# Side-chain swaps in a minibinder against a BolA family protein

The target is a BolA family protein from Neisseriaceae, possibly a single domain of it. The site spans strands, helices and their connecting loops.

Target sequence: MNYVSDTIFSKLAMLSGIILYNAAVFLKQGIQMLTPEQVKSLIEGVAACEHVEVEGDGHHFFAVIVSSEFEGKARLARHRLIKDGLKAQLASNELHALSISVAATPAEWAAKQQ

Starting minibinder, 75 residues: QIEIHIPDALFEVEENGKTYLILMDYFLVKEEGEDEWRIYGYDYVVEPESEEAEKVFEKYKNEMEEKIIEIAKNL

In silico complex, binder last:
Amino acid sequence: MNYVSDTIFSKLAMLSGIILYNAAVFLKQGIQMLTPEQVKSLIEGVAACEHVEVEGDGHHFFAVIVSSEFEGKARLARHRLIKDGLKAQLASNELHALSISVAATPAEWAAKQQ
Amino acid sequence: QIEIHIPDALFEVEENGKTYLILMDYFLVKEEGEDEWRIYGYDYVVEPESEEAEKVFEKYKNEMEEKIIEIAKNL
Repeated sequence: MNYVSDTIFSKLAMLSGIILYNAAVFLKQGIQMLTPEQVKSLIEGVAACEHVEVEGDGHHFFAVIVSSEFEGKARLARHRLIKDGLKAQLASNELHALSISVAATPAEWAAKQQ
Repeated sequence: QIEIHIPDALFEVEENGKTYLILMDYFLVKEEGEDEWRIYGYDYVVEPESEEAEKVFEKYKNEMEEKIIEIAKNL
């Protein structure tokens, strides 16, 4: 397996009102297979989580993340917090793909359970 | 196959005097012997969370993809 170091672009482009600010680009060569339990542990290492559920097939994972650290953050900032904290695993190809299905505070999560 | 993952491409779109943010996660692949990148998957978050922002995403989705593919070609 050959892991290529991450390539980070900081790029500003103006196209009819569209601006691309930052894009980290990771060349993926070969895939290491994680379990949902391993991904859950990685997420719990990024933020204090009251609840984490992970499903996946080893290539693409879907996560429900409940954390008090999300308080005061819009959904986009919550996603960035988690993805930034997992950047090393994404860069090393240990974690191929992660979709965050839910990023909620405990209060928000409790309300949805009703 | 060679794959590229772009986990946090942040787009800002101005539409009708309003500003929308779209955080994209792109998965691209290039087949051996080919020179073209293909997006085989993506995920996104829009801000604000509204039907208007979803329509903005749909309106600009292809333009954003073209930009990402062009960036990938220049790597």

All structures and outcomes here are a model's predictions, plausible but untested by experiment. Each step makes two swaps in the binder and is compared with the reference, the best design so far.

## Step 1: p.Glu14Arg and p.Glu47Ser

Problem: What follows when strands 2 and 4 each give up a glutamate?

Solution: The pair is predicted to diminish binding. Neither this variant nor the start docks convincingly, so contacts cannot explain why. The start remains the reference.

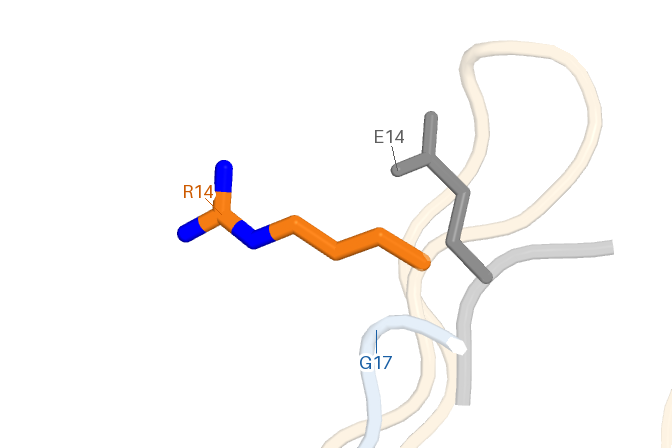
p.Glu14Arg with target Gly17; close-ups show old side chains in gray, new ones in orange and target residues in blue. Throughout, dashed lines are the polar contacts of just the one model drawn; the text counts only contacts that most of the models share.

## Step 2: p.Ile6Thr and p.Glu12Thr

Problem: What does threonine do in a loop and in strand 2?

Solution: These swaps are predicted to boost binding, and both enter the reference. A definite pose emerges. Thr6 packs against target His96 and makes a backbone hydrogen bond to target Lys87, while Thr12 pairs backbones with target Ser16 and Gly17. Threonine's preference for strands may help that pairing, though either swap could be responsible.

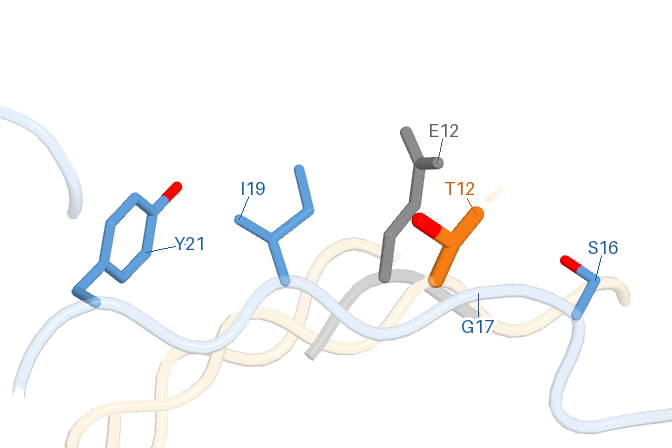
p.Glu12Thr with target Ser16, Gly17, Ile19 and Tyr21.

## Step 3: p.Pro7Ser and p.Phe27Val

Problem: How do a loop serine and a strand 3 valine fare?

Solution: They are predicted to diminish binding sharply, leaving no reliable pose. In the reference, Phe27 rests against target His60, His96, Ala97 and Leu98, a surface valine may be too small to cover. Pro7 only grazes target Leu20 and Asn22, but may stiffen its loop.

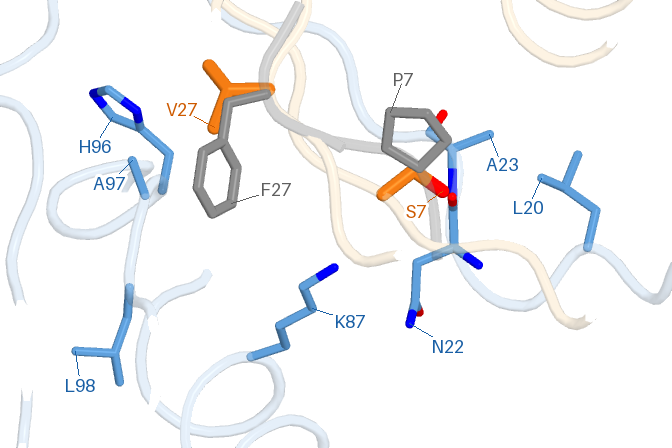
p.Pro7Ser and p.Phe27Val overlaid on the reference pose, with target Leu20, Asn22, His96, Ala97 and Leu98.

## Step 4: p.Ile4Met and p.Glu15Met

Problem: What comes of methionine in strands 1 and 2?

Solution: A boost in binding is predicted, and both swaps carry forward. Met4 retains isoleucine's contacts with target Phe26 (backbone pairing) and His96, but trades target Ile31 for Lys28. Met15 packs on target Ala13, which glutamate only brushed, plausibly because a nonpolar chain suits a methyl group. The gain comes although binder Tyr42 and Glu47 lose hydrogen bonds to target Ser99 and Leu76.

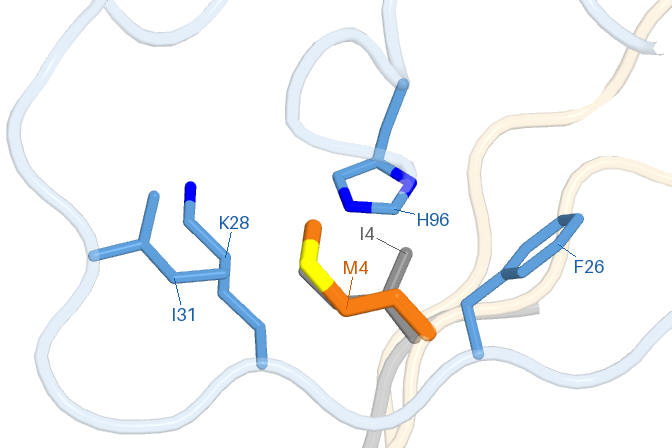
p.Ile4Met with target Phe26, Lys28, Ile31 and His96.

## Step 5: p.Ala9Asn and p.Leu23Ile

Problem: What if strand 2 gains an amide and a strand 3 leucine becomes its isomer?

Solution: Binding is predicted to diminish greatly, and the docking becomes uncertain. Leu23 nestles against target Tyr21, Leu76, His79 and Arg80, where isoleucine's earlier branch may fit poorly. Ala9 lightly touches target Ile18, Ile19 and Leu20, greasy neighbours for a polar asparagine.

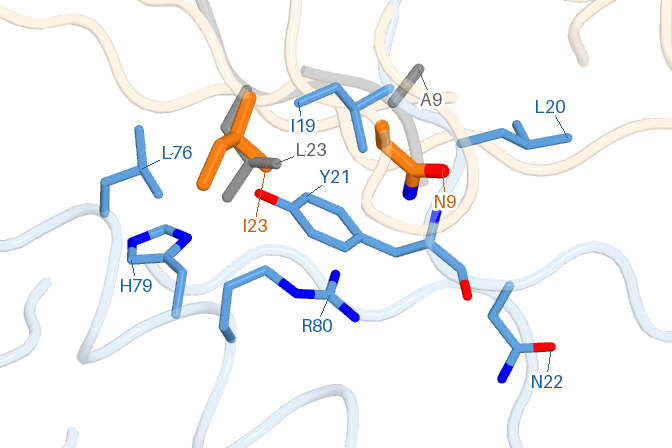
p.Ala9Asn and p.Leu23Ile overlaid on the reference pose, with target Ile19, Leu20, Tyr21, Leu76, His79 and Arg80.

## Step 6: p.Leu23Ala and p.Val45Ile

Problem: What happens when strand 3 loses bulk and strand 4 gains some?

Solution: The combination is predicted to diminish binding severely, with no dependable pose. Val45 sits against target Arg75, Leu76 and His79, sharing the last two with Leu23. Alanine may leave a gap on this helix, or isoleucine may crowd it.

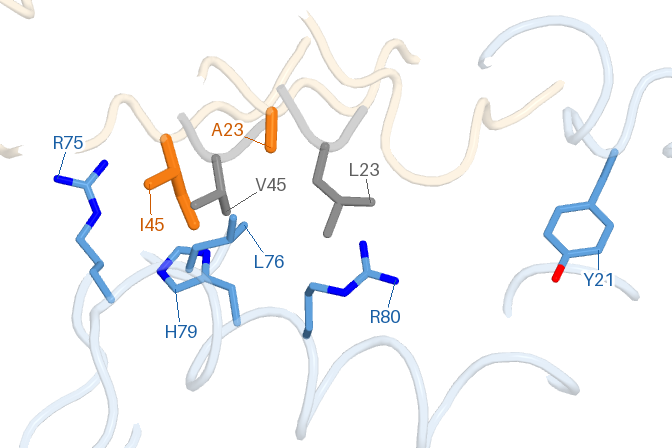
p.Leu23Ala and p.Val45Ile with target Tyr21, Arg75, Leu76, His79 and Arg80.

## Step 7: p.Lys59Arg and p.Met64Leu

Problem: How do two conservative swaps in the binder's helix play out?

Solution: They are predicted to diminish binding steeply, and the placement turns unreliable. Met64 lies against target Leu15, which branched leucine might reach less easily. Lys59 has no lasting target contact, so its part is unexplained.

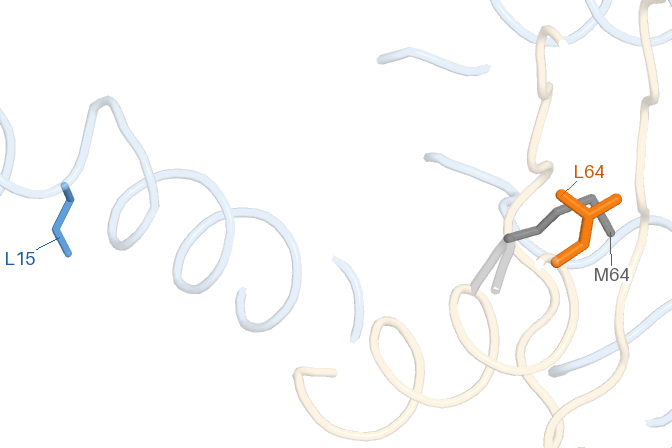
p.Met64Leu with target Leu15.

## Step 8: p.Thr12Gln and p.Met15Tyr

Problem: What do larger side chains do along strand 2?

Solution: Here binding is predicted to diminish heavily, with no clear docking. Glutamine favors strands less than threonine does, which may loosen the pairing with target Ser16 and Gly17. Tyrosine's rigid ring may also fit poorly where Met15 meets target Ala13.

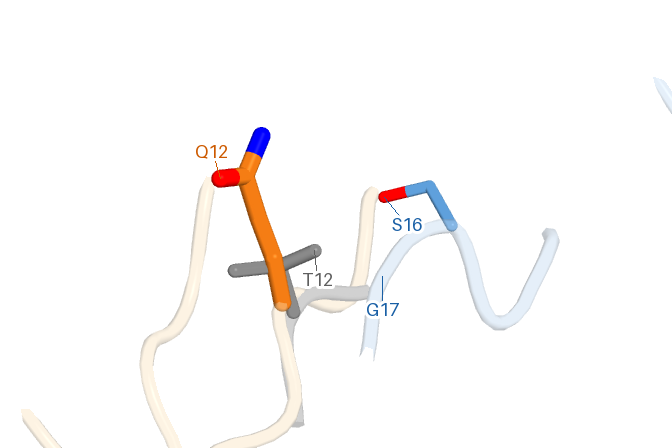
p.Thr12Gln overlaid on the reference pose, with target Ser16 and Gly17.

## Step 9: p.Ile2Leu and p.Glu63Arg

Problem: What results from leucine in strand 1 and a charge reversal in the helix?

Solution: Predicted binding is essentially unchanged, so the reference stays. Position 2 exchanges backbone pairing with target Lys28 for packing on target Ile31. Position 63 leaves target Leu15 and skims target Phe9. Binder Glu47 regains its hydrogen bond, while binder Tyr60 and Lys67 lose touch with target Met14 and Leu15, respectively. Gains and losses may cancel.

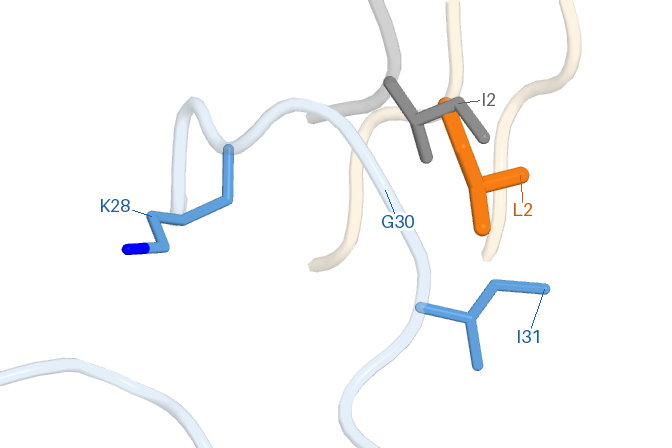
p.Ile2Leu with target Lys28, Gly30 and Ile31.

## Step 10: p.His5Tyr and p.Pro7Asn

Problem: How does the binder take a new ring in strand 1 and asparagine in the next loop?

Solution: The swaps are predicted to diminish binding drastically, and the pose is no longer trustworthy. His5 packs on target Ala23 and Ala24 and hydrogen-bonds to their backbone, a geometry the longer tyrosine probably cannot copy. Losing proline may again loosen the loop.

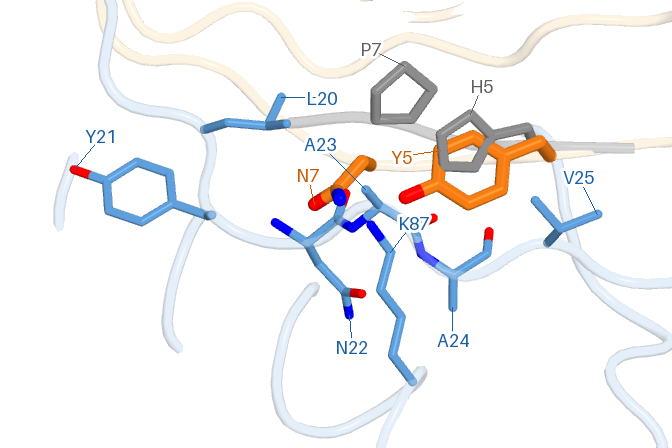
p.His5Tyr and p.Pro7Asn overlaid on the reference pose, with target Leu20, Asn22, Ala23 and Ala24.

## Step 11: p.Ile2Phe and p.Phe27Arg

Problem: What if strand 1 gains an aromatic ring and strand 3 trades one for a positive charge?

Solution: This is predicted to diminish binding greatly, without a settled pose. Arginine is probably a poor substitute for Phe27 against target His60, Ala97 and Leu98. Phe2 could also disturb Ile2's backbone pairing with target Lys28.

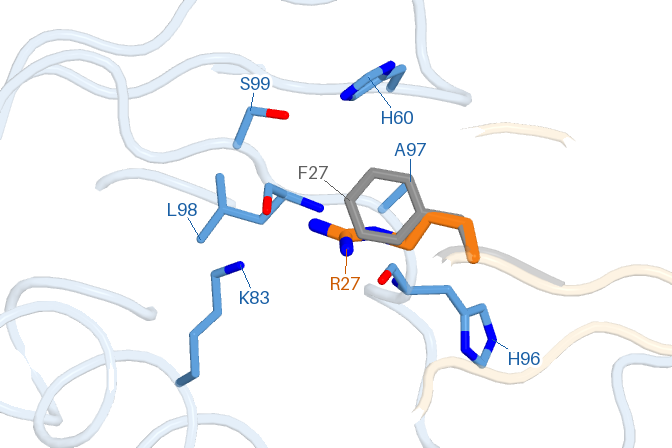
p.Phe27Arg overlaid on the reference pose, with target His60, His96, Ala97 and Leu98.

## Step 12: p.Thr12Gln and p.Phe27Glu

Problem: What do glutamine in strand 2 and glutamate in strand 3 do together?

Solution: Once more, binding is predicted to diminish sharply and the docking is doubtful. Gln12 may weaken the pairing at target Ser16, and Glu27 would bring a charge to nonpolar target Ala97 and Leu98. Every Phe27 replacement so far fares badly, though always with a second swap.

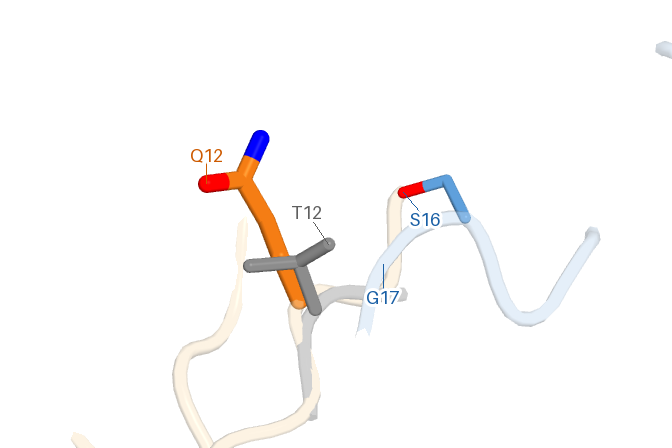
p.Thr12Gln overlaid on the reference pose, with target Ser16 and Gly17.

## Step 13: p.Glu3Asp and p.Asp43Ser

Problem: What follows from shortening acidic residues in strands 1 and 4?

Solution: The pair is predicted to diminish binding severely, with no credible pose. Asp43 forms a salt bridge with target Lys83, packs on target Ser99 and hydrogen-bonds to the backbone of target Ile100. Neutral serine cannot supply that bridge. Asp3 may also fall short of target Leu27, which Glu3 touches.

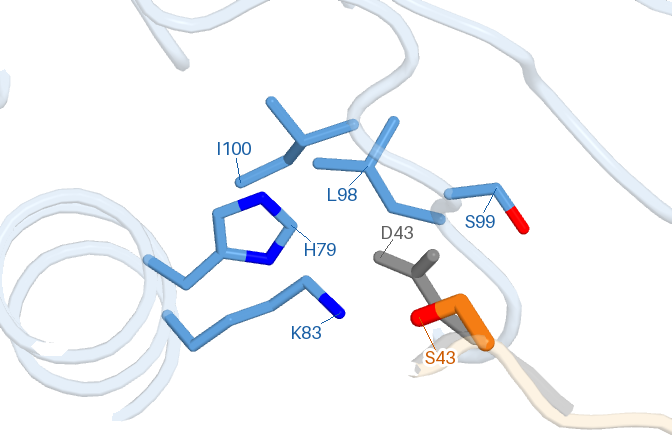
p.Asp43Ser overlaid on the reference pose, with target Lys83, Ser99 and Ile100.

## Step 14: p.Ala9Asp and p.Asn16Asp

Problem: How do aspartates fare in strand 2 and the following loop?

Solution: They are predicted to diminish binding strongly, leaving the placement unresolved. Like asparagine earlier, Asp9 may be too polar for target Ile18, Ile19 and Leu20. Asn16 merely grazes target Leu12, offering little explanation.

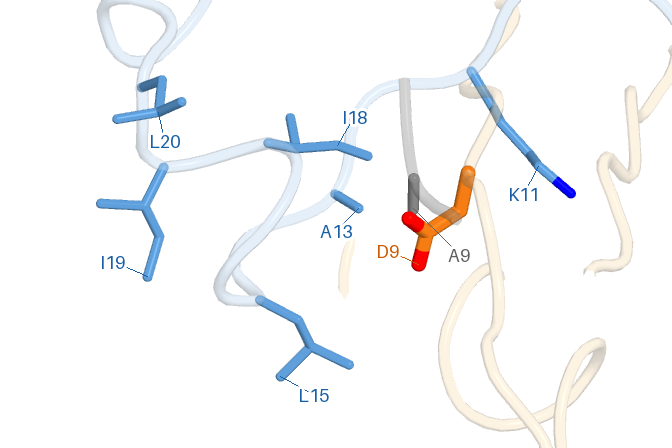
p.Ala9Asp with target Ile18, Ile19 and Leu20.

## Step 15: p.Gln1Arg and p.Lys59Arg

Problem: What does arginine do at the N-terminus and in the helix?

Solution: Binding is predicted to diminish greatly, and no firm pose remains. Gln1 touches only target Gln29, and Lys59 has no steady partner, so the contacts do not account for a drop this large.

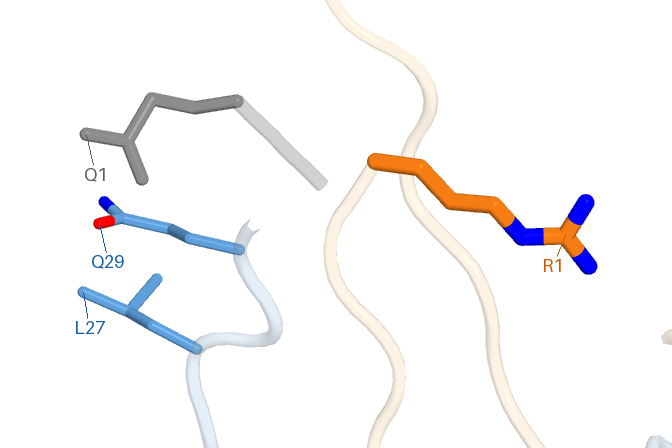
p.Gln1Arg overlaid on the reference pose, with target Leu27 and Gln29.

## Step 16: p.Asp8Met and p.Ile71Leu

Problem: What comes of methionine in strand 2 and leucine in the helix?

Solution: Together they are predicted to boost binding greatly, and both are kept. Asp8 forms salt bridges with target Arg80 and Lys87 but lies near the like charge of target Asp84. Met8 gives up those bridges, packs on target Leu20, Lys83 and Lys87, and extends backbone pairing from target Tyr21 to Leu20. Leu71 packs on target Ile19, whereas isoleucine only brushed target Leu20.

Better nonpolar burial and relief of repulsion may outweigh the lost bridges and lost packing (binder Leu10 and Leu23 on target Tyr21, binder Leu21 on target Leu76). Neither swap can claim the credit alone.

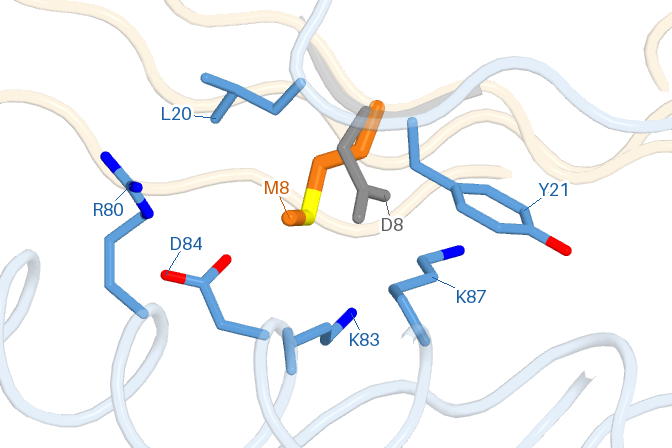
p.Asp8Met with target Leu20, Tyr21, Arg80, Lys83, Asp84 and Lys87.

## The resulting design

The best design combines p.Ile4Met, p.Ile6Thr, p.Asp8Met, p.Glu12Thr, p.Glu15Met and p.Ile71Leu. It docks convincingly in the model and is predicted to bind far better than the start.

Final sequence: QIEMHTPMALFTVEMNGKTYLILMDYFLVKEEGEDEWRIYGYDYVVEPESEEAEKVFEKYKNEMEEKIIELAKNL

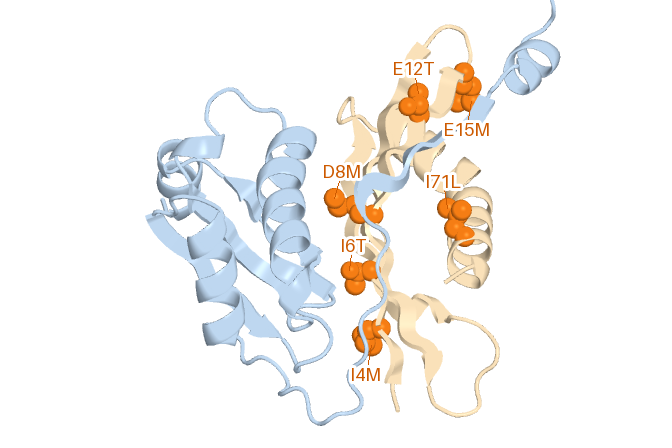
The final complex, with the target pale blue, the binder pale orange and side chains that differ from the start as orange spheres.

## What this target wants

The predictions favor a binder strand that pairs with the target's backbone from Met14 to Tyr21, using positions 8, 10, 12 and 14, with threonine at 12. They favor nonpolar side chains along this stretch: binder Met8, Ala9, Leu10, Phe11 and Met15, joined by Met64 and Leu71 from the helix, cover target Ala13, Leu15, Ile19 and Leu20.

Elsewhere, they favor an aromatic ring at binder position 27 against target His60, Ala97 and Leu98, and the aliphatic binder Leu23 and Val45 around target Leu76. Binder Met4 and Thr6 meet target His96, and binder His5 hydrogen-bonds to the loop at target Asn22 and Ala23. Acidic binder Asp25 and Asp43 pair with target Lys83, as binder Glu49 does with target Arg75.

The predictions argue against polar residues at binder position 9, small or charged ones at 27, reshaping 23, and removing Pro7 or the charge at 43. Because every swap comes with a partner, each of these cautions is an inference.